# Fitting a helical minibinder to an ASCH domain

The site on this bacterial ASCH domain-containing protein poses a mixed chemical problem. Aromatic rings lie among charged and polar side chains, mostly on loops, so a binder must cover nonpolar surface while leaving the neighboring polar groups with partners or access to water.

Target sequence: MKHKTLSIVHPNGTRIANGEKIIEVRRWLPPADLTGDLLIVENKNFLFNEGETDIGIPVAIVKIKSVRPFEEKDIPAACATRWEPGYYSWELTEVRKLNSTQEVLAARGIYELDLDL

Starting design, a 67-residue minibinder with three helices: QTPLEYLQKMAAYFERNKDDSNEAGALLDALGNYEELGDAETWSPEAKRLAAELRGRFEEALRRADQ

Modelled complex:
């Protein structure tokens, strides 16, 4: 099954899976064709450059409820340290925690994985 | 990729993005992850020294942003 996927560096993927982090904060908007489930993969290594990859674990499936400019009030729900201009809050909903140990590709941006969860 | 090579890439990324304090925060988290999961006790002295230097630089960048 094909999954639209976002990789998030540990521990923020786990925080999403456990319901602690309900807002994902990015400097970019999700692609317009992302209208359904979003697979969250948690990886360990920060991806510094375009084209870099890592190994990650699928930790959750979510939906993006809304996208709006990041606000200071979002800091707790985003598990963020500070507010800065130029970020977007991706409000998450319908969070389903996964208990997979399957190792999968982690990449920058939104990408597709073909896997059985 | 060796720990030293990873930390050198982290340093280069920081230099490209040092005006963005959220990048310093993300890098501090990434450094902690790498040290914890990568068994930092076994790293070369050079890698350990670079990690300590980077941590100081990231923390300083965060302190400046919080002024």

All structures and changes in binding described here are a computational model's predictions, not experimental observations. Each variant is built on and compared with the current lead, the best design so far. Substitutions always refer to the binder.

## 1. N33Y

N33, on helix 2, rests against target H10 and hydrogen-bonds to its backbone. With tyrosine here, the variant scores below the starting design. It cannot be placed reliably on the target, but the large ring may fit poorly where the small amide sat.

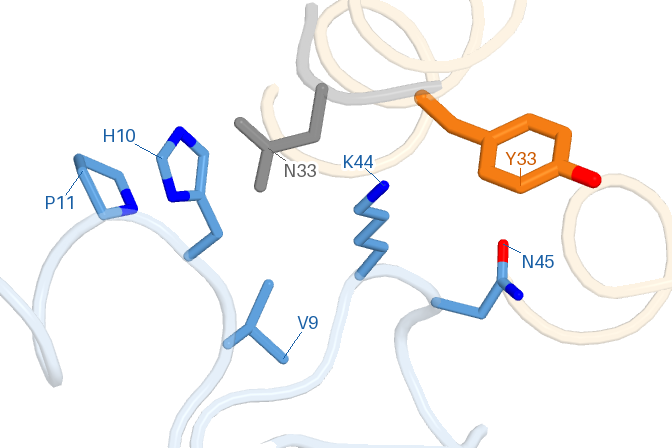
N33Y laid onto the earlier design's pose, with the old side chain gray, the new one orange, and target residues including H10 and P11 blue. Throughout, dashed lines are the polar contacts of just the one model drawn; the discussion ignores those that don't recur across predictions.

## 2. K9L

On helix 1, K9 lies against target F48 and forms a salt bridge with target E52. Leucine is predicted to weaken binding. Its contacts are uncertain, though the loss of the charge pair is a plausible cost.

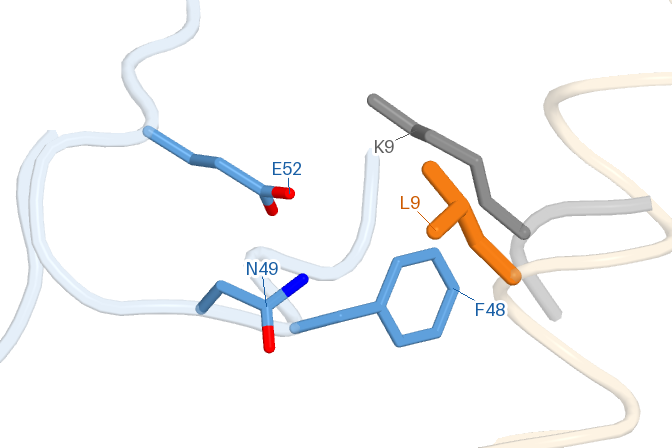
K9L with target F48, N49 and E52.

## 3. Y6I, K9R and L37F

Y6, on helix 1, touches target N45 and F48 and hydrogen-bonds to the backbone of target F46. K9 pairs with target E52, while L37 on helix 2 meets target K44. The predicted effect of replacing all three is negative. No dependable structure emerges, and no single substitution can be blamed.

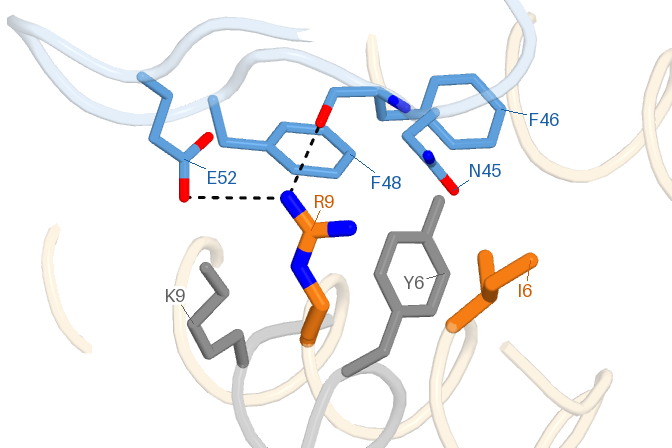
K9R and Y6I with target N45, F46, F48 and E52.

## 4. Y13I

The ring of Y13, on helix 1, contacts target F46 and F48. The isoleucine variant scores below the current lead. Its placement is unresolved, but a shorter, branched side chain probably spans those phenylalanines less well.

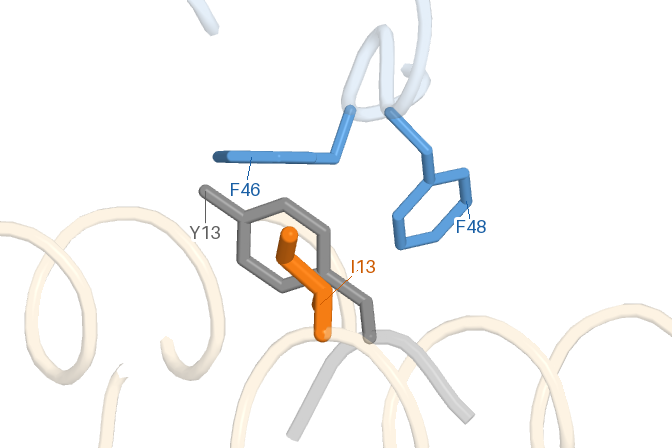
Y13I with target F46 and F48.

## 5. R16T

R16, further along helix 1, donates a hydrogen bond to target N49. Threonine scores about level with the current lead and is not kept. This suggests the bond is dispensable, although there is no trustworthy model of the new contacts.

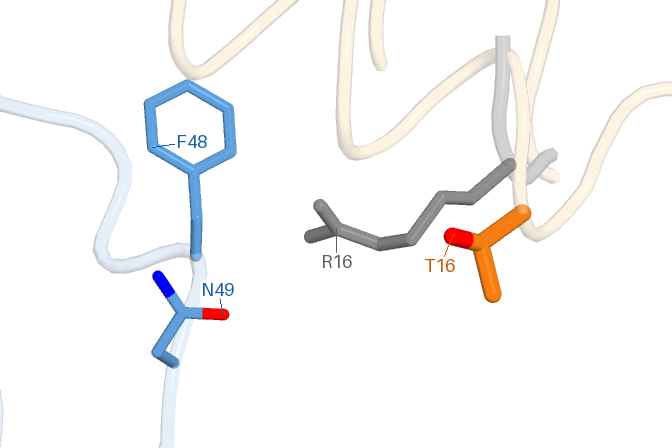
R16T with target F48 and N49.

## 6. D20H

The loop residue D20 forms a salt bridge with target R27 and a hydrogen bond with target Y87, while sitting near the like charge of target E84. Histidine is predicted to weaken binding, so the starting design remains the current lead. The geometry is uncertain, but losing the salt bridge may outweigh any relief from repulsion.

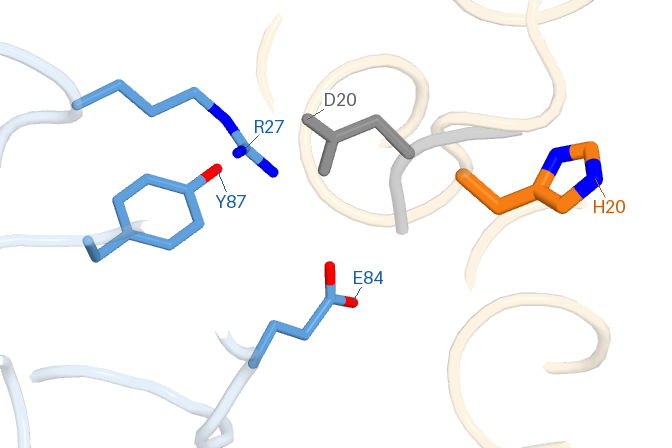
D20H laid onto the earlier design's pose, with target R27, E84 and Y87.

## 7. G38Y

G38, on helix 2, has no consistent contact with the target. The tyrosine variant scores far above the starting design and becomes the current lead.

Y38 hydrogen-bonds to target N45. Elsewhere, binder D20 settles against target Y87 and binder N22 against target R82, while binder Y6 loses target N45 and binder N33 loses its hold on target H10. The gain may come from reaching a new partner and from this wider adjustment. Replacing a flexible glycine could also steady the helix.

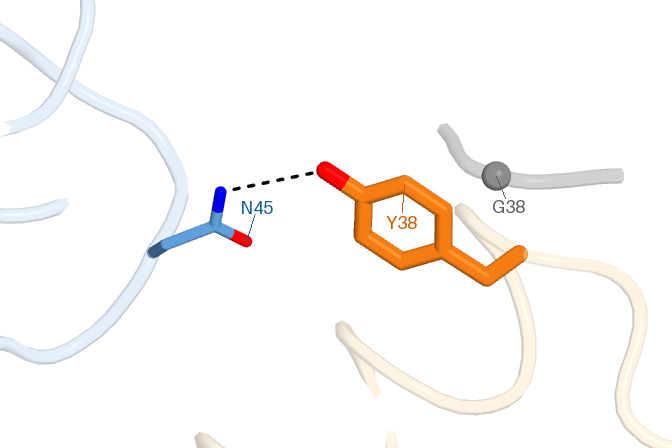
G38Y with target N45.

## 8. N22F

Near the start of helix 2, N22 touches target R82, E84 and Y87. The predicted effect of phenylalanine is positive, and it is carried forward with Y38.

F22 gives up target R82, keeps E84 and Y87, and reaches target V25 and F70. A hydrophobic ring likely suits these nonpolar neighbors better than a short amide does. Binder Y6, S21 and L37 also gain contact with target N45, R82 and H10, respectively, while binder L27 leaves target F48.

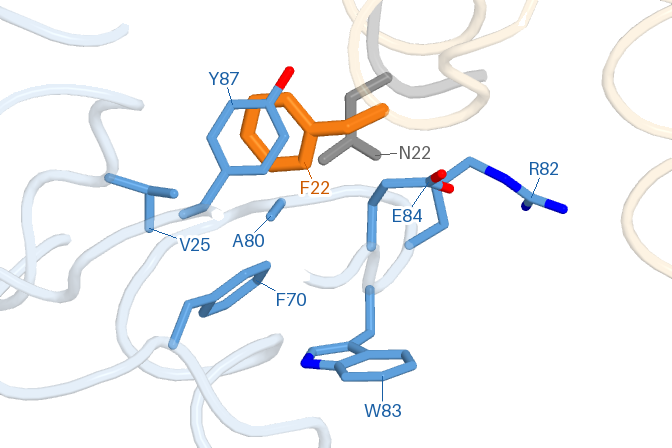
N22F with target residues including V25, F70, R82, E84 and Y87.

## 9. K9Y, G25T and L62W

K9 engages target F48 and E52, G25 on helix 2 only grazes target T81, and L62 on helix 3 leans on target R82. Together, the substitutions are predicted to weaken binding greatly. The model gives no reliable arrangement. Tyrosine cannot keep the salt bridge, and the other larger side chains might crowd the interface, but these effects cannot be separated.

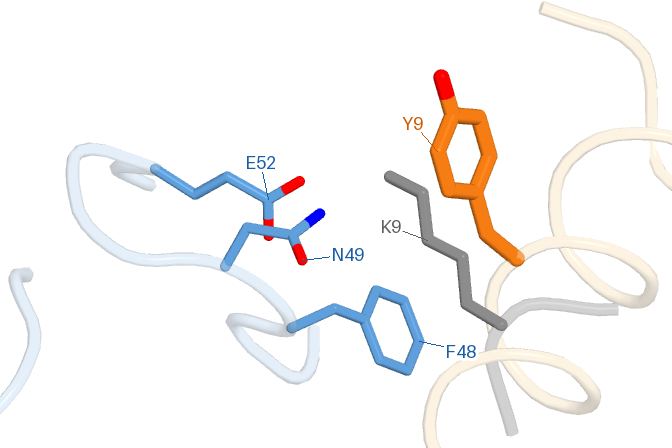
K9Y with target F48, N49 and E52.

## 10. Y13N

In the current lead, Y13 still spans target F46 and F48. Asparagine scores below it. N13 retains only target F48, while binder A30 loses target F46 and binder S21 loses its packing against target R82. Taken with Y13I, this suggests that the position needs a broad aromatic surface.

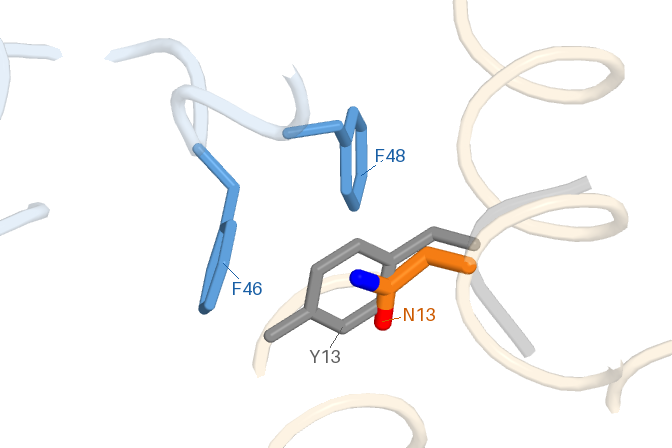
Y13N with target F46 and F48.

## 11. G25A

G25 makes only glancing contact with target T81. The predicted effect of alanine is neutral, so glycine stays. A25 meets target R82, as do binder F22 and the backbone of binder S21, but binder L37 loses target H10. These changes may offset one another.

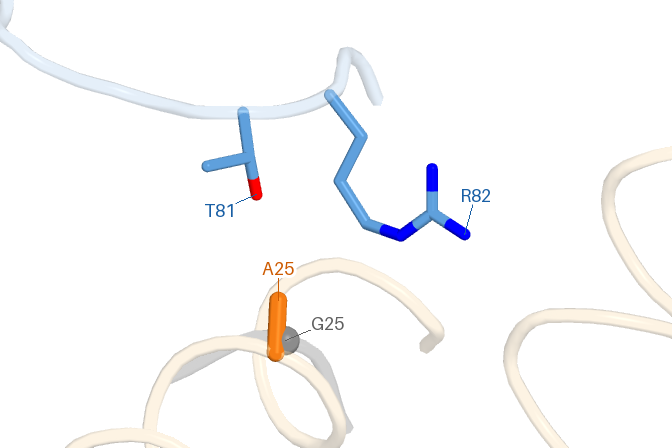
G25A with target T81 and R82.

## 12. D29S

D29, on helix 2, just brushes target T81. Serine leaves predicted binding essentially unchanged and is not adopted. Its contact is equally faint, which probably explains the indifference.

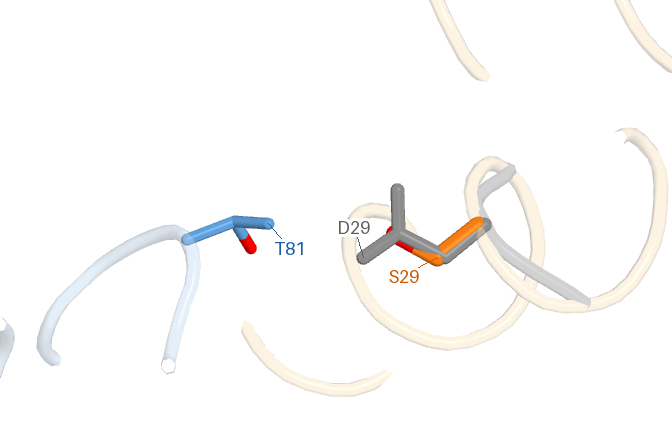
D29S with target T81.

## 13. M10A

M10, on helix 1, sits against target F48. The alanine variant scores about the same as the current lead, which stands. A10 still reaches that ring, so the rest of the methionine appears to add little.

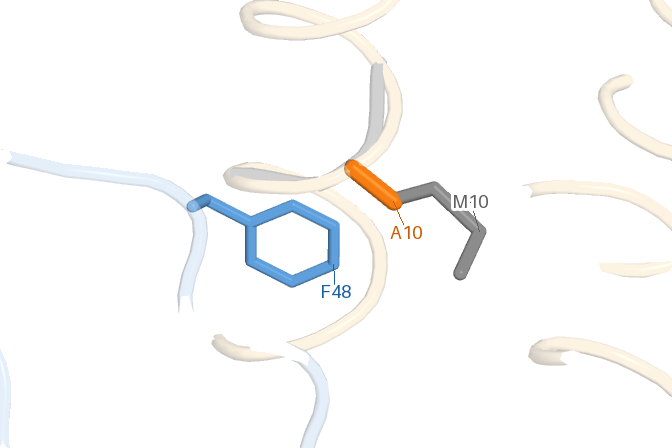
M10A with target F48.

## 14. A26Q, A30V and N33V

These positions share a face of helix 2. A26 has no lasting target contact, A30 touches target F46, and N33 now only skims target H10 and P11. The combination is predicted to strengthen binding and becomes the current lead.

Q26 and V30 both lie against target F46, and V33 meets target H10, although the backbone of binder S21 loses its hydrogen bond to target E84. Fuller packing along the helix is a likely explanation, with the credit belonging to the group.

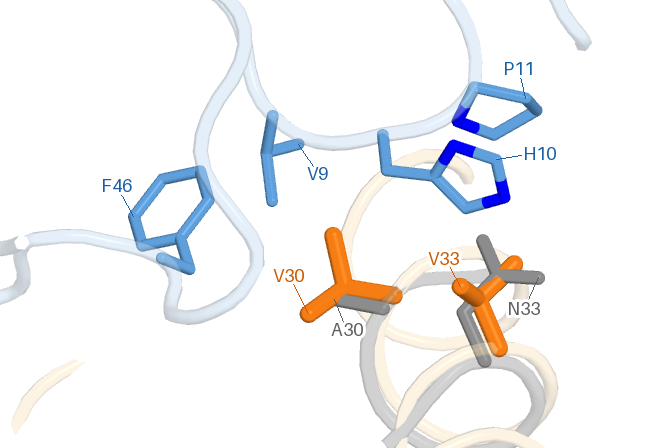
N33V and A30V with target V9, H10, P11 and F46.

## 15. Q26K

Q26 rests on target F46. Lysine has a neutral predicted effect, and glutamine is retained. K26 touches the same ring, while binder S21 regains its backbone hydrogen bond to target E84 and nestles against it. The methylene groups common to glutamine and lysine may matter more than their tips.

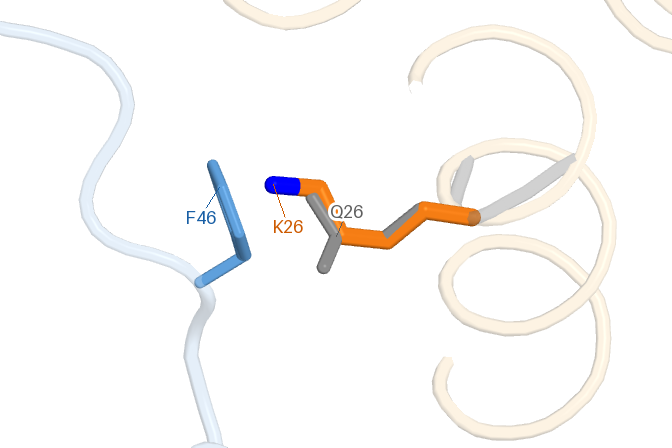
Q26K with target F46.

## 16. Y6F

Y6 contacts target N45 and F48 and hydrogen-bonds to the backbone of target F46. Phenylalanine scores on a par with the current lead and is not carried forward. F6 lacks the hydrogen bond but fits against target N45, F46 and F48, suggesting that the ring does most of the work.

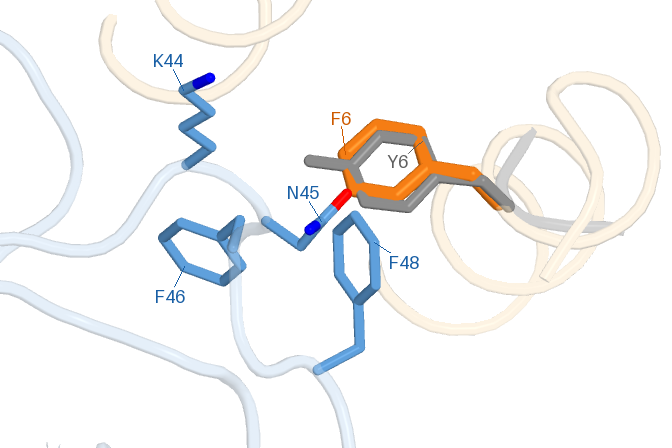
Y6F with target K44, N45, F46 and F48.

## What this target wants from a binder

The best design is variant 14, which carries N22F, A26Q, A30V, N33V and G38Y. It scores far above the start, and its interface is modelled with confidence.

Final sequence: QTPLEYLQKMAAYFERNKDDSFEAGQLLDVLGVYEELYDAETWSPEAKRLAAELRGRFEEALRRADQ

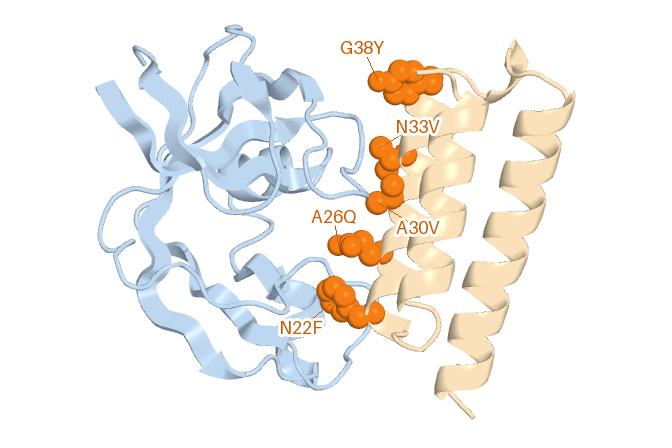
The final complex, with the target pale blue, the binder pale orange, and side chains that differ from the start as orange spheres.

The predictions favor aromatic side chains at three binder positions: tyrosine at 38 to reach target N45, phenylalanine at 22 to cover target V25, F70 and Y87, and tyrosine at 13 to span target F46 and F48. As a group, binder Q26, V30 and V33 are favored along target F46 and H10. The predictions also favor keeping the charges of binder K9 and D20 opposite target E52 and R27, respectively.

Binder positions 6, 10, 16, 25, 26 and 29 tolerate the single substitutions tried. The changes to avoid, by these predictions, are a smaller nonaromatic residue at 13, a bulky ring at 33, and the removal of either charge at 9 or 20.